The binder covers a run of strands, the helices flanking them and a few loop residues on a 7-methyl-GTP pyrophosphatase from unclassified Porticoccaceae. Strands can offer backbone hydrogen bonds, while exposed side chains provide surfaces to pack against. The binder is a 122-residue nanobody, and both chains are numbered sequentially rather than by an antibody scheme.

Target: MKYILASESIYKKQLLLRLLSNFDQIAPKIDEIILKSEKAPDAAARLALNKGQAISESNPNSIIISSDQVAVANGRILQKPGTQIEAVDQLLYQSGKMVEFFTCVCLTKIAKSNGMIQSHKLSCTRAHFKTLTKEQIESYVLRESSYNSTGAFKAEGLGIALFRKLSSDDPTSILGLPLIDLAAILSQFNIDILLDNN

Starting binder: QVQLVESGGGLVQPGGSLRLSCAASGFLIYAYELGWYRQAPGKQRELVARFSSGGKPNYADSVKGRFTISGDNAKNTVYLQMNSLKPEDTAVYYCNAGPNALSSSSFGILYWGQGTQVTVSS

Predicted structure:
């Protein structure tokens, strides 16, 4: 049984290496649009499931690990910025506020009965942002190129300095791959990560 | 062992009807949330209809008023009645089951069938 991480993110790779020593990476080709009227937790789960489905169909002898993260501030789902200017604007919007990050991790495999099986778990991280000046935000965005990241920051790097407080049951959830949750859903596939010598 | 087997797909003319069946084994359908999803070539799998015991069925906007999901506990089977079919309904249709499928508040295992092809063309 082979593992595939459905992401090209170096940060998700580094996180996954804490649990698994060998896996491939394949970028899923899915439409990551959040549906009209869709709640953020539902979007995170749907997108994580869809990423696993997209990779699993071409990789029937593999367990696919996928994840997705959706952020909400003041009841508004935050889009990925796409440009440095938009990332600055989004961080200005997030400054001094609490932002909720919903992160879903999913396993997908093809069962011997020729059916697809998925296991998933959702977690929430509440990120309390410092009150930040425009100068601080502009400096941050230039140093980390965070314009393609959910919430316009990368917590695995300098972005941790943007917060006054993080509240979560899983400290890796904000980083994009919740490892406590991943260990739990691996157990649902009868994989005990503490006993498996891989 | 949980298994879902879809049947009832086929070729139909626009405006026609089909009834899909999903026979479940290894679990009882009244204890699960069940749904129908579809996947057209080159597209992602999308929700068509879903229900759970005690809840109202939920439908995609594109099928409301034309499709009906139902269950028969005695036969351990879930159905999708598809009326007024359109070429845009052409897809592989998959049955899905989980204790709380796609719910943001749950974690668990989702089971999928192998799918049944529906083709709507003149």
């Amino acid at each position: 049984m082979k593992y595939i991480l459905a992401s090209e993110s170096i940060y998700k790779k580094q996180l996954l290496l804490r649990l698994l020593s060998n896996f491939d990476q394949i970028a899923p080709k899915i439409d990551e649009i959040i549906l009209k009227s869709e709640k953020a937790p539902d979007a995170a789960a749907r997108l994580a499931l869809n990423k696993g489905q997209a990779i699993s169909e071409s990789n029937p002898n593999s367990i696919i690990i996928s994840s997705d993260q959706v952020a909400v501030a003041n009841g508004r789902i935050l889009q990925k910025p796409g440009t440095q200017i938009e990332a600055v604007d989004q961080l200005l919007y997030q400054s001094g506020k609490m932002v909720e990050f919903f992160t879903c991790v999913c396993l997908t495999k093809i069962a011997k009965s020729n059916g697809m099986i998925q296991s998933h778990k959702l977690s929430c991280t509440r990120a309390h942002f410092k009150t930040l000046t425009k100068e601080q935000i502009e400096s941050y965005v230039l140093r980390e190129s965070s314009y393609n990241s959910t919430g316009a920051f990368k917590a695995e790097g300098l972005g941790i300095a943007l917060f006054r407080k993080l509240s979560s049951d899983d400290p890796t959830s904000i980083l994009g791959l919740p490892l406590i949750d991943l260990a739990a859903i691996l157990s649902q596939f009868n994989i005990d990560i503490l006993l498996d010598n891989n | 062992q949980v298994q879902l087997v879809e049947s009832g797909g086929g070729l139909v003319q626009p405006g026609g009807s089909l009834r899909l069946s999903c026979a479940a084994s290894g679990f009882l359908i009244y204890a699960y949330e069940l749904g129908w999803y579809r996947q057209a070539p080159g597209k992602q799998r999308e929700l068509v209809a879903r229900f759970s015991s005690g809840g109202k069925p939920n439908y995609a906007d594109s099928v409301k008023g034309r499709f009906t999901i139902s269950g028969d506990n005695a036969k351990n089977t879930v159905y999708l009645q598809m009326n007024s079919l359109k070429p845009e309904d052409t897809a592989v249709y998959y049955c899905n089951a989980g204790p709380n499928a796609l719910s943001s508040s749950s974690f668990g295992i989702l089971y999928w069938g192998q799918g049944t092809q529906v083709t709507v063309s003149s």

All structures and binding changes here are computed, reflecting how a model judges each interface, and none is measured. Each mutant is built on, and compared with, the working design, meaning the best so far. Every mutation lies in the binder's CDR3 loop.

How would S104V change the interaction with the target?

Prediction: It would strengthen it. Binder S104 rests against target P41, whereas valine settles against target F102, S123 and C124. A nonpolar side chain plausibly suits the phenylalanine and cysteine there. Although the binder's framework residue Q114 loses its contacts, S104V enters the working design.

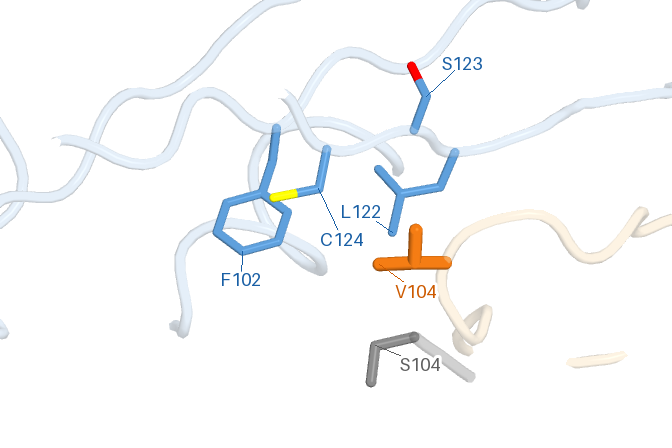
S104V near target F102, L122, S123 and C124, with the old binder overlaid on the new pose (old side chain gray, new orange, target blue). Dashes in these pictures mark polar contacts in a single prediction; the description keeps to bonds found in a majority of the models.

What do L102D and S106Y together mean for complex formation?

Prediction: It is essentially unaffected. Binder L102 lies against target H120, K121 and L122, but aspartate finds no stable partner. Tyrosine, replacing a serine that only grazes the target, reaches target P41, D42, A45 and L122 and hydrogen-bonds to D42 and the L122 backbone. Gain and loss may cancel, and neither mutation is kept.

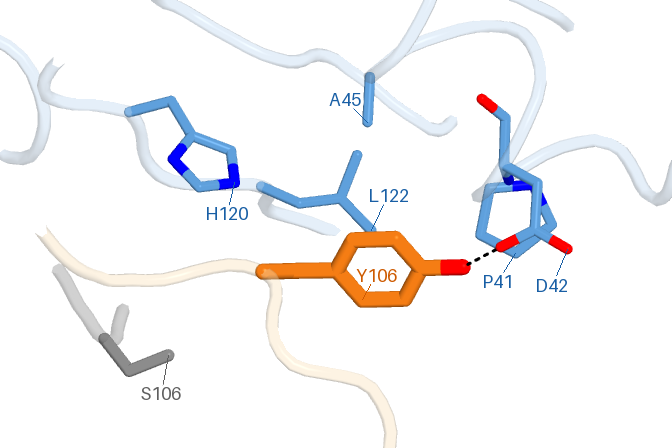
S106Y near target P41, D42, A45, H120 and L122, with the old binder overlaid on the new pose.

What is Y111M likely to do to binding?

Prediction: Diminish it sharply. Binder Y111 packs against target I117, and with methionine the complex cannot be placed reliably. A flexible chain may be a poor substitute for the broad, rigid ring. Tyrosine stays.

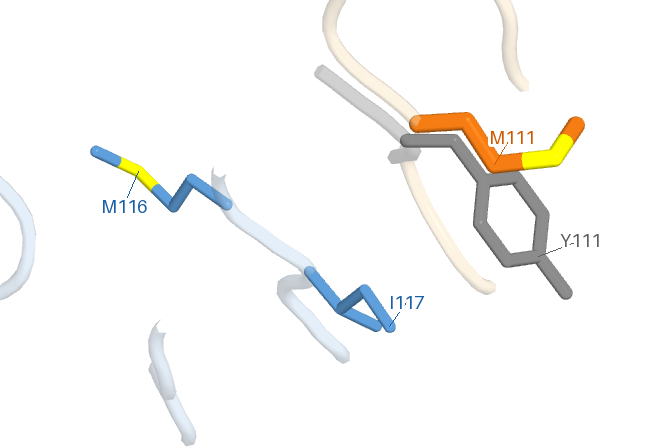
Y111M beside target M116 and I117.

Would one anticipate the L110Y mutant to bind less well than the working design?

Prediction: Yes, much less well. Like leucine, tyrosine touches target L49 and H120 and keeps the backbone bond to target Q118, while binder Q44 loses contact with target N50. These small differences do not explain the drop, though the larger ring may fit poorly. Leucine stays.

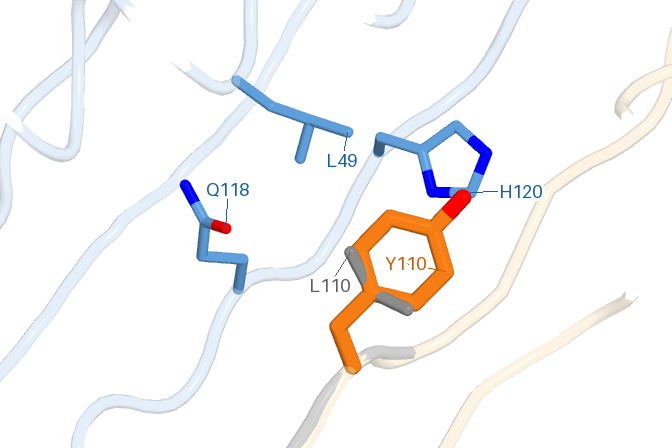
L110Y beside target L49, Q118 and H120.

Is the G108P mutant likely to gain or lose affinity?

Prediction: It is likely to lose affinity. The backbone of binder G108 hydrogen-bonds to target H120, whereas proline merely leans on that residue. Proline has no amide hydrogen to donate and restricts the backbone, which probably costs more than new contacts from binder F107 and Q114 repay. Glycine stays.

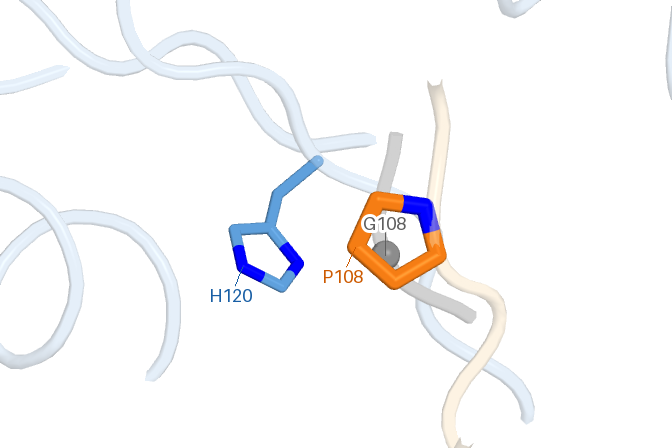
G108P beside target H120.

Does combining S105M with Y111E affect binding?

Prediction: It seems to: binding weakens greatly. Binder S105 pairs with the backbone of target L122 and binder Y111 covers target I117, but the mutant has no dependable pose. Glutamate is a poor chemical match for isoleucine, and losing the tyrosine could suffice, given Y111M. The effect of S105M is unresolved, and both are dropped.

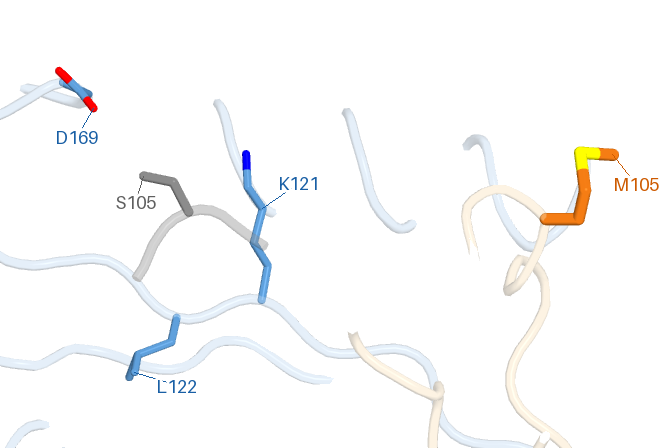
S105M near target K121, L122 and D169, with the mutant overlaid on the earlier pose.

How would L102P with F107I change the interaction?

Prediction: It would strengthen it. Proline keeps leucine's contact with target L122 but trades H120 and K121 for P41, D42 and A45 on a target helix. Isoleucine retains phenylalanine's contacts with target K121, I185 and Q188 and adds A184. Binder S103 and V104 gain backbone hydrogen bonds to target L122 and K121, respectively. A stiffer loop and snugger nonpolar packing may both contribute, though neither mutation is tested alone. Both join the working design.

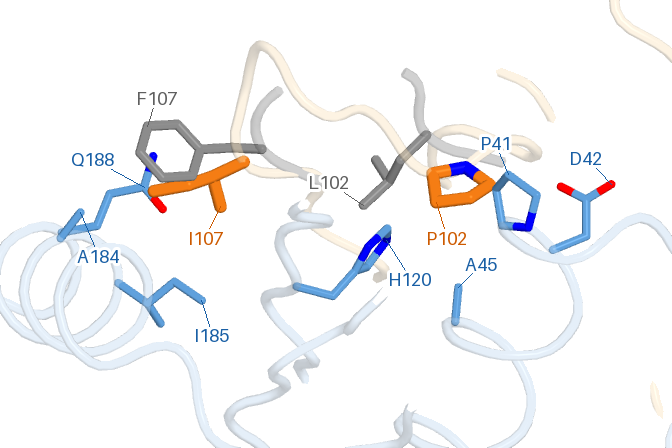
L102P and F107I among target P41, D42, A45, H120, A184, I185 and Q188.

What do I109Q and Y111I together mean for complex formation?

Prediction: It is disfavoured. Binder position 109 moves from target Q188 to I117, while position 111 leaves I117 and only brushes target M116. Loss of the aromatic ring is again a plausible cause, although the glutamine's share is unknown. Neither is kept.

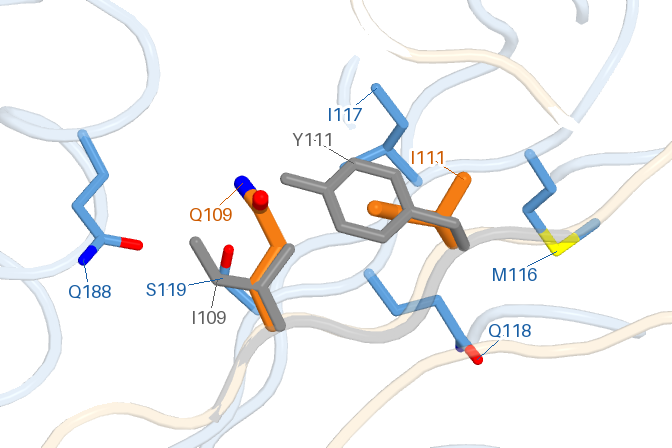
I109Q and Y111I near target M116, I117, Q118, S119 and Q188.

What is S103G likely to do to binding?

Prediction: Little or nothing. Binder position 103 loses its backbone bond to target L122, and binder P102 leaves the target helix. However, binder P99, N100 and P102 all find target H120, so the more flexible loop seems to have a comparable alternative arrangement. Serine stays.

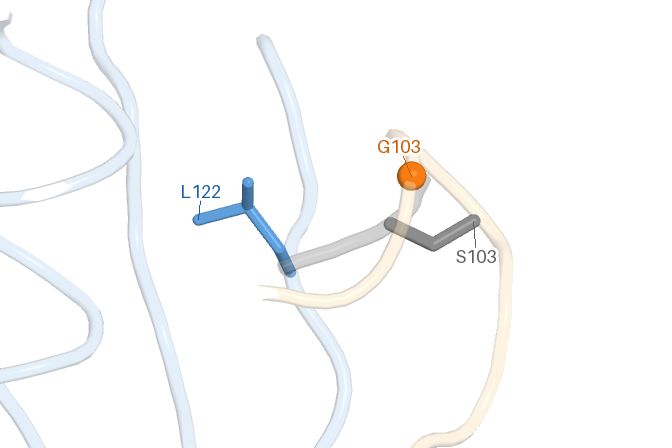
S103G beside target L122.

Would one anticipate weaker binding from S103L with L110S?

Prediction: Yes, weaker binding is anticipated. Serine at binder position 110 keeps the backbone bond to target Q118 but loses leucine's packing on target L49 and H120, perhaps because it is too small and polar. Binder position 103 gives up its bond to target L122, which binder S105 takes over. The mutations' effects cannot be separated, and both are dropped.

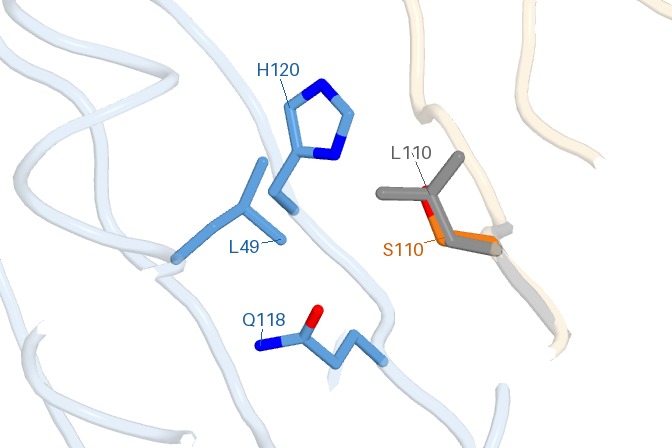
L110S beside target L49, Q118 and H120.

Is the mutant carrying I107V and I109F likely to gain or lose affinity?

Prediction: It is likely to lose a great deal. The shorter valine no longer reaches target A184. Phenylalanine keeps isoleucine's contact with target Q188 and adds I117, S119 and F189, yet binder P102 loses target D42 and binder S103 loses its backbone bond. The ring may displace the loop, or valine may underfill its site. Both isoleucines stay.

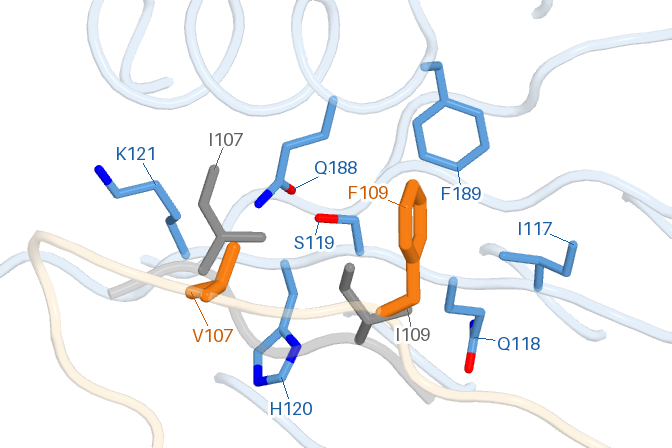
I107V and I109F near target I117, S119, H120, K121, Q188 and F189.

Does combining V104I with I109T affect binding?

Prediction: It doesn't appear to. Like valine, isoleucine at binder position 104 packs on target L122 and bonds through its backbone to target K121. Threonine exchanges packing on target Q188 for a hydrogen bond to target S119, apparently a fair trade. The working design is unchanged.

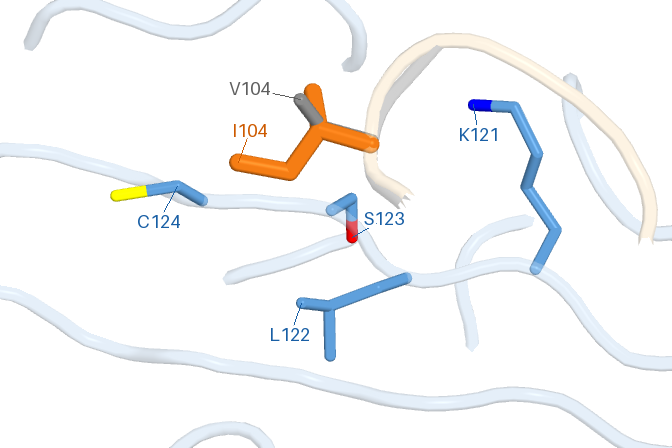
V104I beside target K121, L122, S123 and C124.

How would P102S with S106P change the interaction?

Prediction: It would weaken it severely. Serine loses all of proline's packing on target P41, D42, A45 and L122, while binder position 106 still only skims target H120 and K121. The backbone bonds from binder S103 and V104 also vanish. Moving the proline may stiffen the loop in a less suitable shape, and neither mutation is kept.

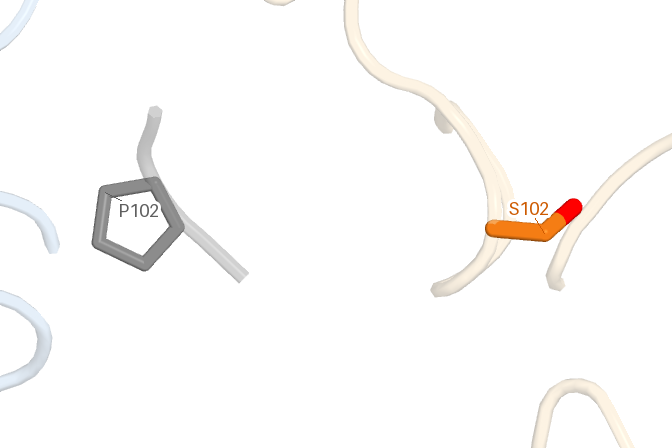
P102S, with the old binder overlaid on the new pose and no target residue near enough to draw.

What do N100S and S105T together mean for complex formation?

Prediction: It is favoured. Binder position 100 has no lasting target contact before or after, and position 105 only grazes target K121 either way. The contacts do not explain the gain, which might arise from the loop's own shape preferences. Both mutations enter the working design.

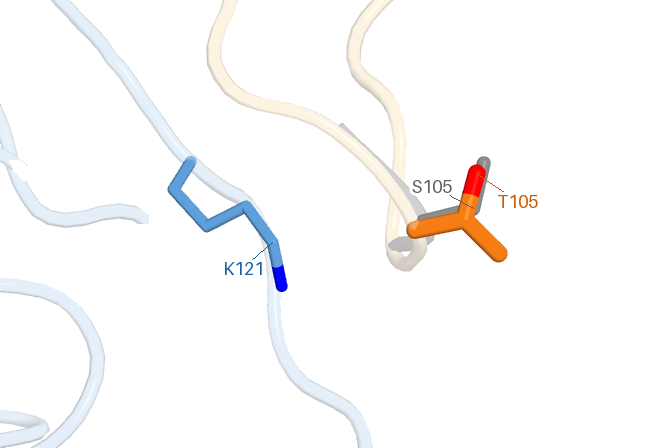
S105T beside target K121.

What are T105G and S106Y together likely to do to binding?

Prediction: Probably nothing. Glycine forms a backbone bond to target L122 that threonine lacks, and binder V104 gains target F102 and S123, but binder S103 and V104 lose their backbone bonds. Tyrosine, like serine, makes only glancing contact. One arrangement seems to replace another of similar worth, so the working design stands.

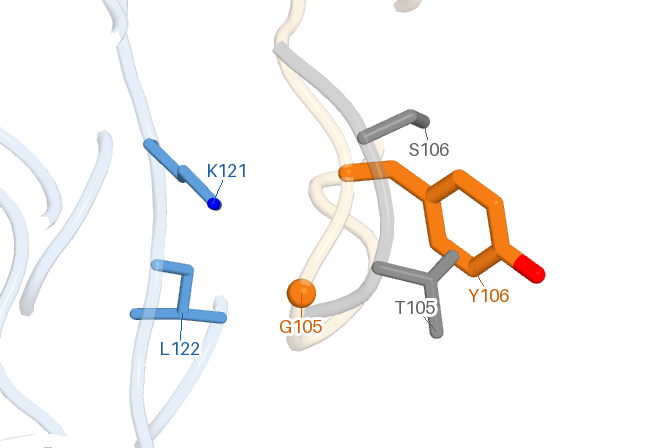
T105G and S106Y near target K121 and L122.

Would one anticipate weaker binding from S103T with S106Y?

Prediction: Yes, far weaker. Threonine loses serine's backbone bond to target L122, and tyrosine just brushes target K121. That bond also disappears in mutants that hold steady, so its loss is an incomplete explanation. Since S106Y appears in two neutral pairs, threonine's branching is the likelier suspect, though it is not tested alone. Both are dropped.

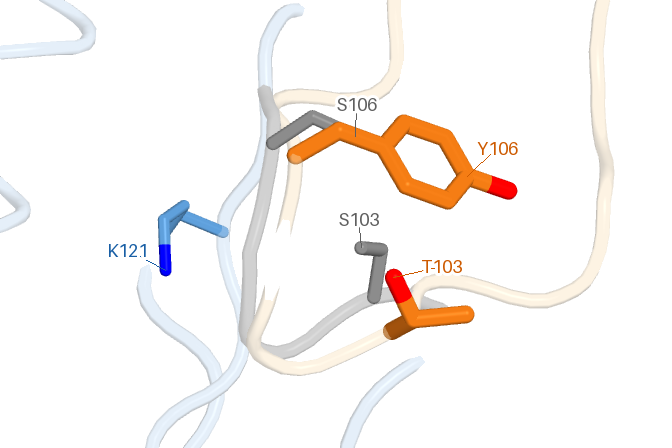
S103T and S106Y near target K121.

Is the mutant carrying I107L and G108K likely to gain or lose affinity?

Prediction: It is likely to lose heavily. Leucine keeps target A184, I185 and Q188 but loses K121. Lysine preserves glycine's backbone bond to target H120, packs on that residue and adds a bond to target S119, yet binder P102 leaves target P41, D42 and A45. Either side chain could be pushing the loop out of place, and neither is kept.

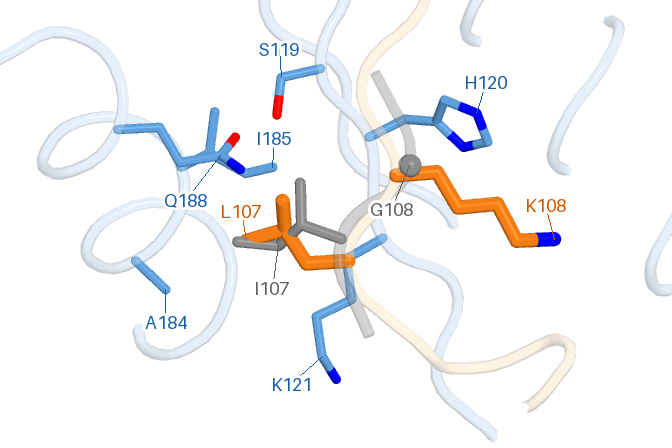
I107L and G108K among target S119, H120, K121, A184, I185 and Q188.

The best design overall carries N100S, L102P, S104V, S105T and F107I. It has a confidently modelled interface and is predicted to bind far better than the starting binder.

Final binder: QVQLVESGGGLVQPGGSLRLSCAASGFLIYAYELGWYRQAPGKQRELVARFSSGGKPNYADSVKGRFTISGDNAKNTVYLQMNSLKPEDTAVYYCNAGPSAPSVTSIGILYWGQGTQVTVSS

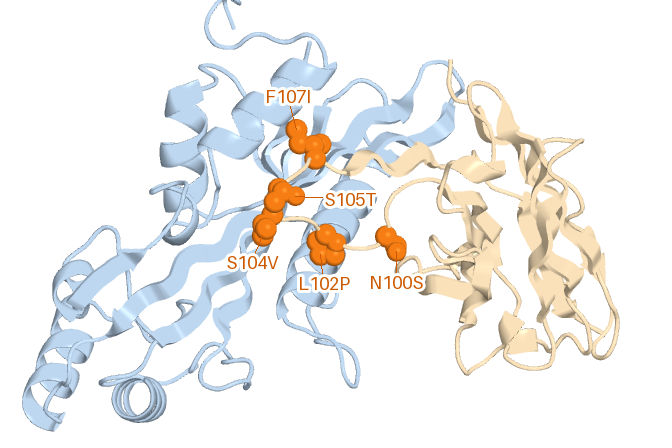
The final complex, with the target pale blue, the binder pale orange and the mutated side chains as orange spheres.

For this target, the predictions favour a binder that follows the strand from M116 to L122, with binder W112, L110, G108 and S103 pairing with the backbones of target M116, Q118, H120 and L122, respectively. The binder's framework residues Q44 and R45 add contacts at target I30, D31 and Q53, although their importance is untested.

The favoured binder side chains are tyrosine at 111 against target I117, leucine at 110 against L49 and H120, and glycine at 108. Compact nonpolar residues complete the interface: proline at 102 against the target's P41 helix, valine or isoleucine at 104 by L122, and isoleucine at 107 against A184, I185 and Q188. Serine at 100 and threonine at 105 are favoured as a pair, for reasons that remain unclear.

The predictions argue against replacing binder Y111, enlarging L110 to tyrosine or putting proline at 108. Evidence from paired mutations also cautions against serine at 102 or 110, a larger residue at 103, lysine at 108 and phenylalanine at 109. Extra contacts at one position are no guarantee of better predicted binding, especially when the rest of the loop loses its hold.